The target is UPF0125 protein KDM89_17975 from Betaproteobacteria.

Target sequence: MAELIQVEVCYALPEQVFRIPLTLASGSDLAAALQQSGIAEKANIKDIGAMPVGIFGKKKTPDTVLKDGDRIEIYRPLTADPMEARRRRAVKQNRKRGTM

Starting antibody Fv, with heavy (H:) and light (L:) chains each numbered sequentially: VH: QVQLVQSGAEVKKPGASVKVSCKASGYTYTYGRANWMRQAPGQGLEWMGWIVTSNGATTYADKFQGRVTFTLDTSISTAYMELSRLRSDDTAVYYCARGSSELLSHMILAIWGQGTLVTVSS VL: DVVMTQSPLSLPVTLGQPASISCRSSQSLVLNETINYVHWYLQKPGQSPQLLIYEVSNRFSGVPDRFSGSGSGTDFTLKISRVEAEDVGVYYCMQTLFFPPTFGQGTKLEIK

Co-folded model of the target and the binder:
């Protein structure tokens, strides 16, 4: 019987990389790892449940059961990009003007 | 209100197989695990394994490896447990159970089916 | 596998009196200073089990406050401050830290 598993939660920002090693119960899932890491608080993530996540570069669901040695990766949402937010505002203004 | 509704009681002969269904009603949440337990008459609870509802990944207790198969039909929100090569000591009430969306751990069994009696007799 | 040993196995109690059920694990269930991997279920006569206490000490939704849980390391306790007729049944502890998950053998609570 595997006693416990060792995993790592990773979140990379342009200026900072969070790497949080965790020891979890065998049979823990990806959602449990995110919760127990405290990454949402540490990285000021407003809605961790809405973030795309993966293991070794492959997207996974929150109920994915973890294996010893897994590296959990939180992917940065594109809509939080300042340039993308500016672009969306410009498109929204053009749509409003075009329908008037 | 989330409910798990299991299929009805079954009587089987040794050597046969049984397939028990567990349908989630009032509930469309696709993440989690369907756990299966059994309880022989007058005995305690025994964990048999789980199936991850989003991707169908299965884990079986060693005792049942090679005799039990868990499957899903997500189109009707139903999990299945099939136990083969039945013996008289497989006579038990079989339960499915799941976690609640209110609790982070899917191993905290908040929602249980009503149980399915499987009787194996010659 | 982790063995969960319950005591007593049979618990006759007078209505209105307290009850205490012990669950001991064959190995420590502590992880990172938290002991949150023991859960308690009640199986009333003729019914499926129902969750009472999760993660050692948290009452599940709808569970009366006369139920409480505590524990450390290998020793876990479920207490009922004042037993009522509806509390009759078999109580199980369950550990979920080590694979496979395991249940205690059950404690049958009866009214004297």
């Amino acid at each position: 019987m595997a006693e416990l598993i060792q995993v790592e939660v990773c979140y990379a920002l342009p200026e900072q990389v969070f790497r949080i090693p965790l020891t979890l119960a065998s049979g823990s899932d990806l959602a449990a790892a995110l919760q127990q890491s405290g990454i949402a608080e540490k990285a000021n993530i407003k809605d961790i449940g809405a973030m795309p996540v993966g293991i070794f570069g492959k997207k996974k669901t929150p109920d994915t059961v973890l294996k010893d040695g897994d590296r959990i990766e939180i992917y940065r949402p594109l809509t939080a990009d300042p340039m993308e937010a500016r672009r969306r505002r410009a498109v929204k203004q053009n749509r409003k003007r075009g329908t008037m | 209100q989330v409910q798990l509704v299991q299929s009805g009681a079954e009587v089987k002969k040794p050597g046969a197989s049984v397939k028990v269904s567990c349908k989630a009603s009032g509930y469309t949440y696709t993440y989690g695990r369907a756990n299966w337990m059994r309880q022989a008459p007058g005995q305690g609870l025994e964990w048999m394994g789980w199936i991850v509802t989003s991707n169908g990944a299965t884990t079986y207790a060693d005792k049942f490896q090679g005799r039990v198969t868990f499957t899903l039909d997500t189109s009707i929100s139903t999990a299945y447990m099939e136990l083969s090569r039945l013996r008289s000591d497989d006579t038990a009430v079989y339960y499915c159970a799941r976690g609640s969306s209110e609790l982070l751990s899917h191993m905290i069994l908040a929602i249980w089916g009503q149980g399915t009696l499987v009787t194996v007799s010659s | 596998d982790v063995v969960m040993t319950q005591s007593p196995l049979s618990l006759p109690v007078t209505l209105g009196q307290p009850a205490s059920i012990s669950c001991r694990s064959s190995q420590s269930l502590v992880l990172n200073e938290t002991i949150n991997y023991v859960h308690w279920y009640l199986q009333k006569p003729g019914q499926s089990p129902q969750l009472l206490i999760y993660e050692v000490s948290n009452r599940f939704s709808g569970v009366p406050d006369r139920f409480s849980g505590s524990g450390s390391g290998t020793d876990f306790t479920l207490k009922i401050s004042r037993v009522e007729a509806e509390d009759v049944g078999v109580y199980y502890c369950m550990q979920t830290l080590f694979f496979p998950p395991t249940f205690g053998q059950g404690t049958k609570l009866e009214i004297k």

All structures and effects here come from computation and interface scoring, not from experiment.

## Mutant 1

Q: What does mutating L:Leu97 to Val in CDR-L3 do?

A: The mutant scores far below the parent sequence. L:Leu97 rests against target Leu4 and Ala25 and shares a backbone hydrogen bond with target Ser26. The mutant cannot be placed reliably, but the shorter, beta-branched valine probably fails to reach this nonpolar patch.

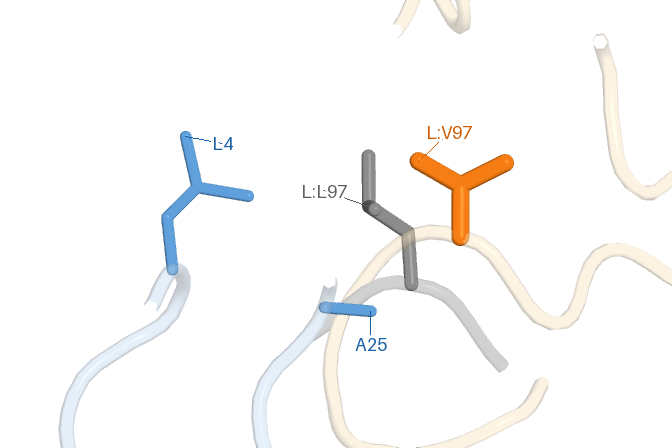
L:Leu97 (gray) to Val (orange), with target Leu4 and Ala25 in blue. Only one of the repeated predictions is pictured each time, with dashes for its possible hydrogen bonds; some don't hold up in repeat predictions, and the text doesn't count them.

## Mutant 2

Q: What about L:Leu97 to Phe with L:Pro100 to Met?

A: Binding is predicted to be worse, and the pose is uncertain. A rigid ring may fit poorly against target Leu4 and Ala25. Alternatively, L:Pro100, which makes no steady contact, may help shape the loop.

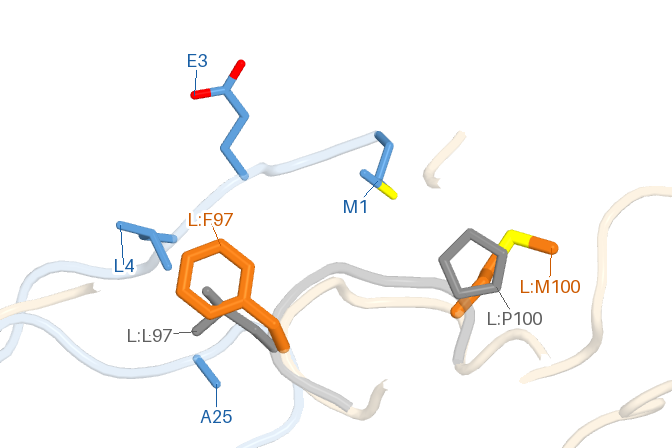
L:Leu97 to Phe and L:Pro100 to Met, overlaid on the parent pose near target Leu4 and Ala25.

## Mutant 3

Q: How does H:Gly32 to Leu in CDR-H1 fare?

A: The modelled interface deteriorates sharply. The glycine backbone hydrogen-bonds to target Asp63. No dependable structure emerges with leucine, which may crowd this close approach or alter the loop's conformation.

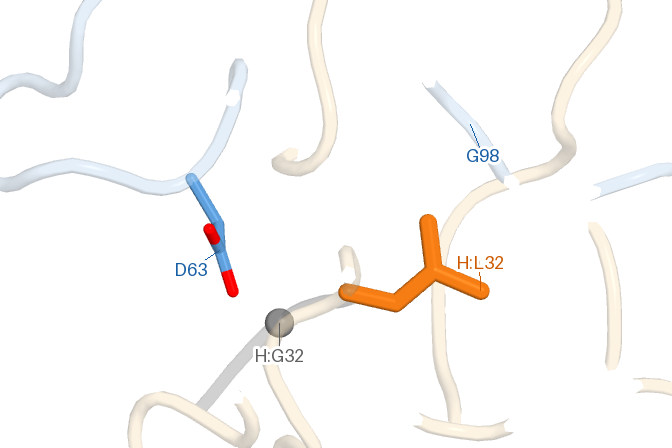
H:Gly32 to Leu, with target Asp63 and Gly98.

## Mutant 4

Q: What follows from H:Trp50 to Asp in CDR-H2?

A: It is far inferior by the score. Tryptophan covers target Gly27 and Val65. The mutant's contacts are unresolved, but a small, charged side chain is probably a poor partner for that nonpolar surface.

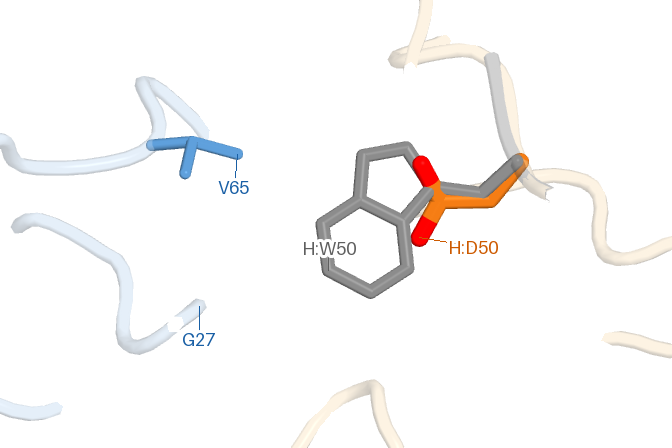
H:Trp50 to Asp on the parent pose, beside target Gly27 and Val65.

## Mutant 5

Q: What if H:Arg33 becomes Leu and H:Ser54 becomes Tyr?

A: The mutant is predicted to bind much worse and has no settled pose. H:Arg33 forms a salt bridge with target Asp29 and hydrogen-bonds to the target Gly27 backbone, while H:Ser54 hydrogen-bonds to target Thr61 and Asp63. Leucine lacks polar side-chain groups and tyrosine holds its hydroxyl much farther out, so either could be responsible.

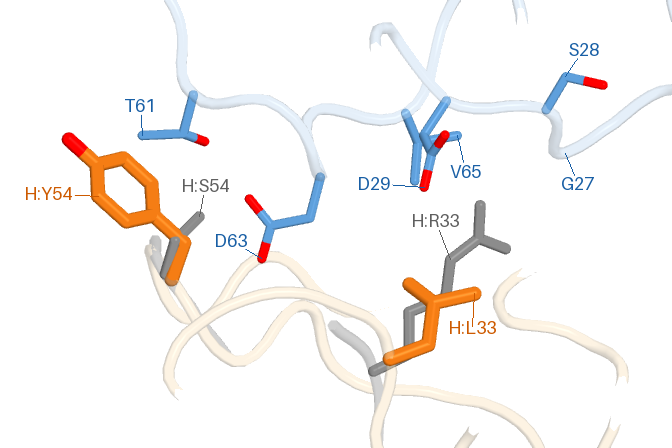
H:Arg33 to Leu and H:Ser54 to Tyr on the parent pose, with target Gly27, Asp29, Thr61 and Asp63.

## Mutant 6

Q: How do H:Ser54 to Ala and L:Phe99 to Leu perform together?

A: They score far below the parent sequence, leaving the binding mode uncertain. Alanine lacks the hydroxyl for bonding to target Thr61 and Asp63. L:Phe99 only grazes target Met1, Ala2 and Ser26, so losing serine is a plausible cause, though not an isolated one.

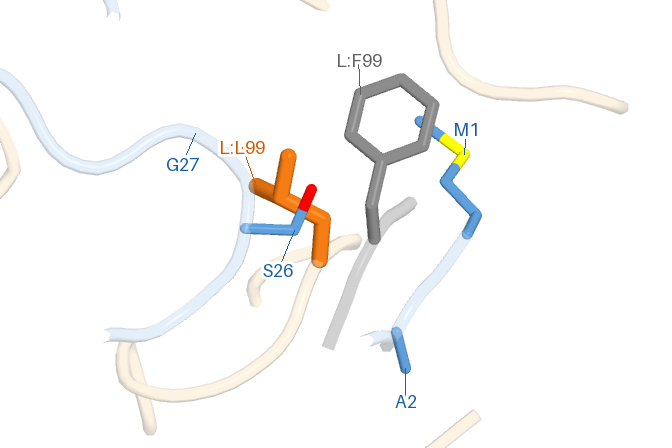
L:Phe99 to Leu, with target Met1, Ala2, Ser26 and Gly27.

## Mutant 7

Q: What results from H:Thr53 to Gly plus L:Phe98 to Arg?

A: Predicted binding is far worse, with no reliable placement. L:Phe98 lies against target Glu3 and Leu4, whereas H:Thr53 merely brushes target Asp63. Arginine could in principle pair with the glutamate but may sacrifice nonpolar packing, and glycine may loosen CDR-H2.

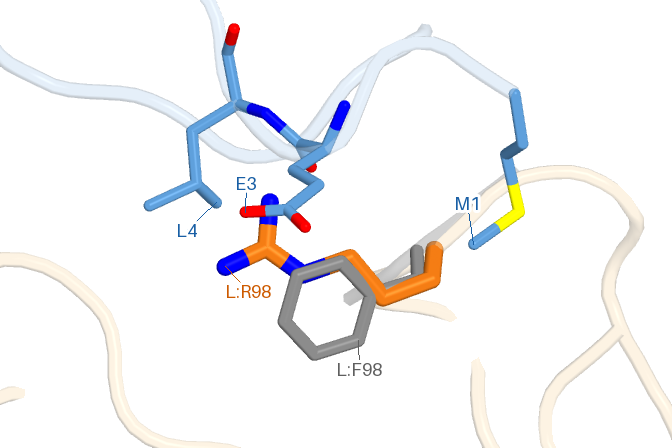
L:Phe98 to Arg on the parent pose, near target Met1, Glu3 and Leu4.

## Mutant 8

Q: What happens when H:Arg33 to Leu accompanies H:Asn55 to Tyr?

A: The modelled interface deteriorates greatly and becomes poorly defined. Leucine again cannot supply arginine's bonds to target Gly27 and Asp29. H:Asn55 hardly touches target Thr64, but a bulky ring there could add its own penalty.

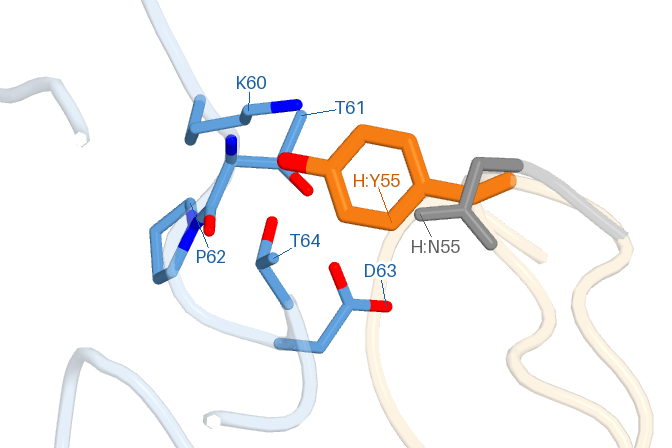
H:Asn55 to Tyr on the parent pose, alongside target Lys60 through Thr64.

## Mutant 9

Q: What is the effect of H:Leu104 to Phe, L:Thr96 to Ser and L:Phe98 to Met?

A: This combination is inferior by the score. In the parent, H:Leu104 meets target Gln35, L:Thr96 skims target Ala25, and L:Phe98 covers target Glu3 and Leu4. The mutations change shape more than polarity, hinting at poorer fit, but no trustworthy pose shows where.

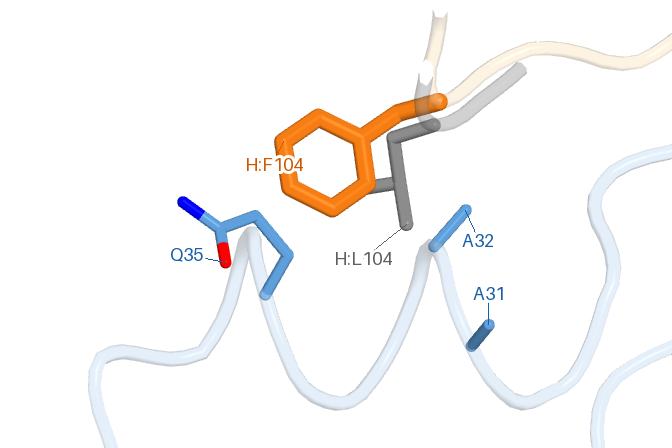
H:Leu104 to Phe, with target Ala31, Ala32 and Gln35.

## Mutant 10

Q: How about H:His106 to Asn with L:Phe99 to Arg?

A: The pair scores far below the parent sequence, and its contacts are uncertain. H:His106 in CDR-H3 hydrogen-bonds to target Asp29 and leans on target Asp63. Asparagine may not reach as far, or arginine may be awkward near target Ser26.

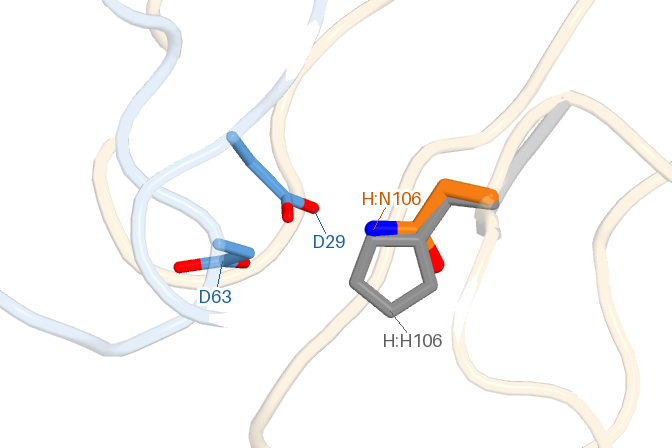
H:His106 to Asn on the parent pose, with target Asp29 and Asp63.

## Mutant 11

Q: What do H:Ser105 to Asn in CDR-H3 and L:Val38 to Leu in CDR-L1 do?

A: The mutant is predicted to bind better and becomes the parent sequence. Neither position steadily contacts the target, before or after. Elsewhere, H:His106 stops packing against target Asp63, and L:Asn32 loses its hydrogen bond to the target Thr23 backbone. The contacts do not explain the gain.

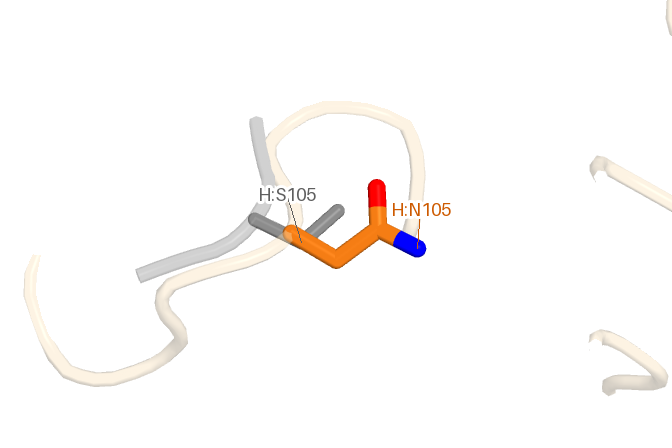
H:Ser105 to Asn, with no target residue close enough to draw.

## Mutant 12

Q: What comes of H:Tyr31 to Ser, L:Asn36 to Thr and L:Pro101 to Tyr?

A: The modelled interface improves, and all three mutations are carried forward. L:Tyr101 hydrogen-bonds to the target Ser26 backbone, where proline made no steady contact. H:Ser31 gives up tyrosine's packing across target Thr61, Pro62 and Asp63, only grazing the last, while L:Thr36 stays off the target.

L:Asn32 regains its bond to target Thr23, L:Ile35 meets target Gln36, and L:Phe99 settles against target Ser26. Meanwhile H:Gly32 and H:Val52 release target Asp63, and H:Ser54 loses its bond to target Thr61. Contact seems to shift toward the light chain, though no single mutation can be credited.

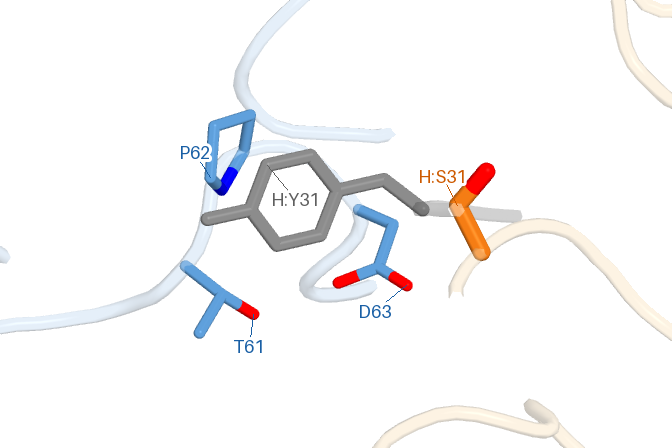
H:Tyr31 to Ser, with target Thr61, Pro62 and Asp63.

## Mutant 13

Q: How does H:Leu104 to Tyr with L:Leu97 to Tyr compare?

A: By the score it is far inferior, and it docks unreliably. H:Leu104 now only brushes target Gln35, while L:Leu97 still sits against target Leu4 and Ala25. Crowding by a ring at the latter site would fit mutant 2, but neither mutant tests that alone.

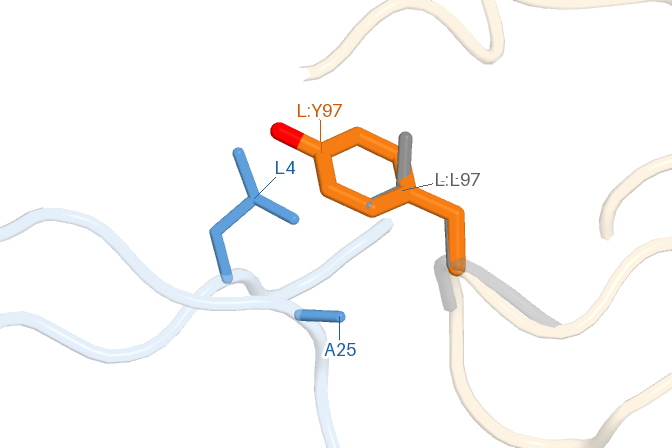
L:Leu97 to Tyr on the parent pose, with target Leu4 and Ala25.

## Mutant 14

Q: What about H:Ser54 to Ala, H:Asn55 to Asp and L:Asn32 to Gln?

A: Much worse binding is predicted, without a clear pose. Alanine removes the hydroxyl that bonds to target Asp63. H:Asn55 has no steady contact, but a negative charge there may repel that same aspartate. The longer glutamine may misalign the bond to target Thr23.

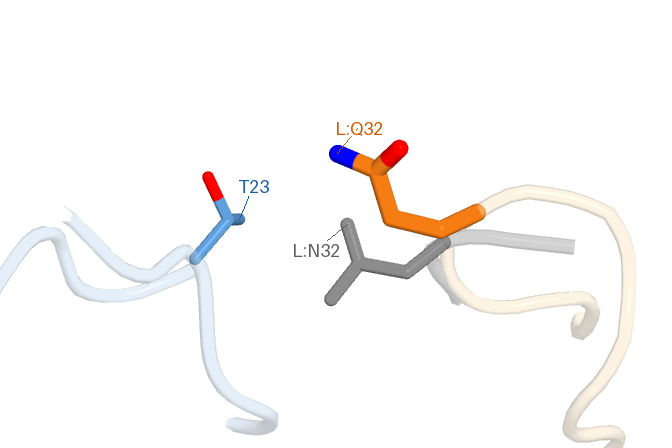
L:Asn32 to Gln on the parent pose, with target Thr23.

## Mutant 15

Q: What does H:Ala34 to Tyr in CDR-H1 change?

A: It scores below the parent sequence, although neither side chain steadily touches the target. H:Gly32 and H:Val52 recover target Asp63, and H:Arg33 gains a salt bridge to target Asp29. However, L:Leu97 and L:Phe98 both leave target Leu4, and the backbone bond from L:Leu97 to target Ser26 breaks. The added bulk may tilt the antibody away from more valuable light-chain contacts.

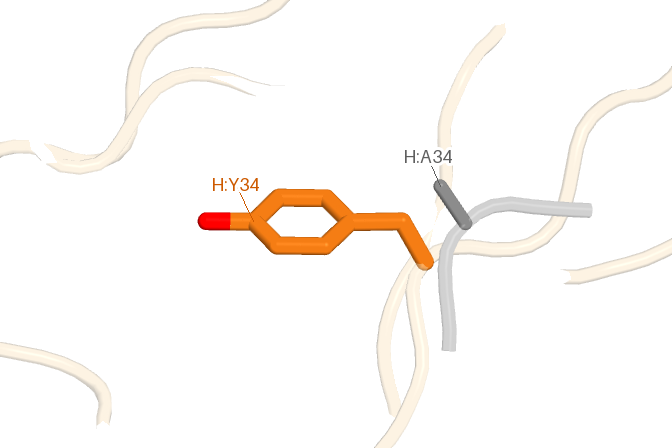
H:Ala34 to Tyr, with no target residue near enough to show.

## Mutant 16

Q: How does L:Leu97 to Met fare?

A: It is superior by the score and is kept. Methionine retains the packing with target Leu4 and the backbone bond to target Ser26, but no longer rests on target Ala25. L:Asn32 also loses its bond to target Thr23. No added contact explains the gain, though a flexible, unbranched chain may fit with less strain.

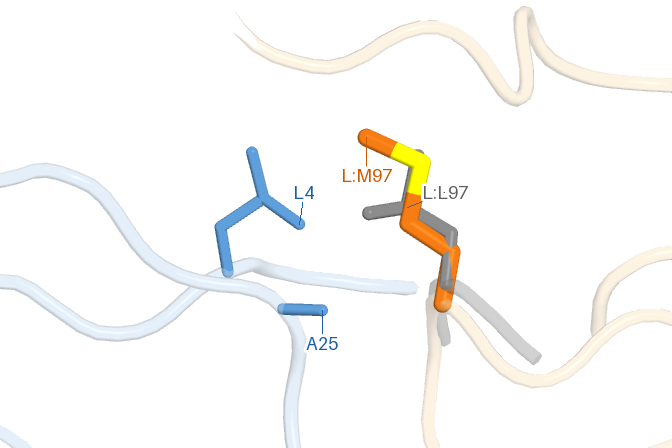
L:Leu97 to Met, with target Leu4 and Ala25.

## Mutant 17

Q: What follows from H:Trp50 to Ser, L:Met97 to Asn and L:Tyr101 to Gln?

A: The modelled interface deteriorates severely, so the parent sequence stands. The original residues lie against target Gly27 and Val65, target Leu4, and target Ser26, respectively. Smaller polar replacements probably forfeit much of that packing, although their placement is uncertain and their effects cannot be separated.

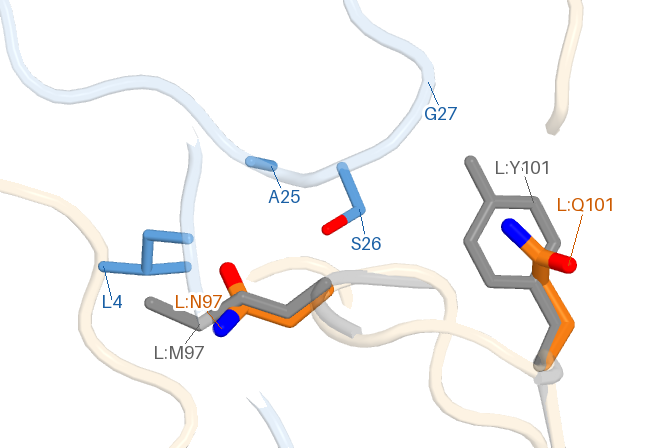
L:Met97 to Asn and L:Tyr101 to Gln on the parent pose, with target Leu4, Ala25, Ser26 and Gly27.

## What the predictions favor

Mutant 16 is the best overall, scoring far above the start with a confidently modelled interface. It carries H:Tyr31 to Ser, H:Ser105 to Asn, L:Asn36 to Thr, L:Val38 to Leu, L:Leu97 to Met and L:Pro101 to Tyr.

Final sequence: VH: QVQLVQSGAEVKKPGASVKVSCKASGYTYTSGRANWMRQAPGQGLEWMGWIVTSNGATTYADKFQGRVTFTLDTSISTAYMELSRLRSDDTAVYYCARGSSELLNHMILAIWGQGTLVTVSS VL: DVVMTQSPLSLPVTLGQPASISCRSSQSLVLNETITYLHWYLQKPGQSPQLLIYEVSNRFSGVPDRFSGSGSGTDFTLKISRVEAEDVGVYYCMQTMFFPYTFGQGTKLEIK

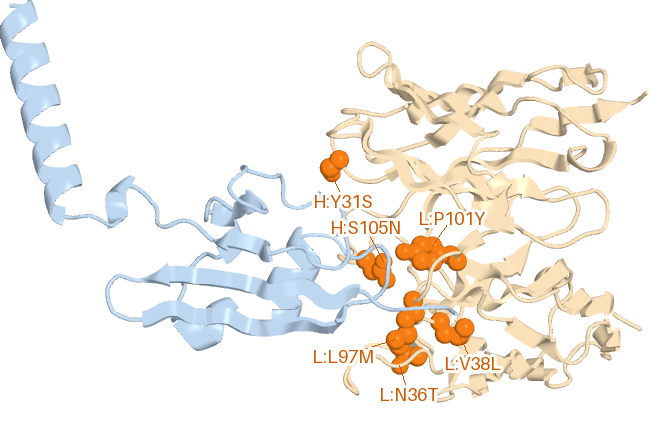
The final complex, with the target pale blue, the binder pale orange and side chains that differ from the start as orange spheres.

The predictions favor close packing around target Leu4 and the Ala25 to Gly27 loop. In CDR-L3, flexible, nonpolar L:Met97 works alongside aromatic L:Phe98, L:Phe99 and L:Tyr101, with hydrogen bonds to the target Ser26 backbone. In CDR-L1, L:Leu31, L:Ile35 and L:Tyr37 extend the packing.

On the heavy chain, they favor the broad ring of H:Trp50 over target Gly27 and Val65, a hydrogen-bond donor at H:Arg33 for target Gly27, and a small hydroxyl at H:Ser54 for target Asp63. H:Leu104 adds contact with target Gln35.

They disfavor bulk at H:Gly32 or H:Ala34, aspartate replacing H:Trp50, and valine replacing L:Met97. Combined mutations also suggest avoiding rings in place of L:Met97 and arginine in place of L:Phe98 or L:Phe99.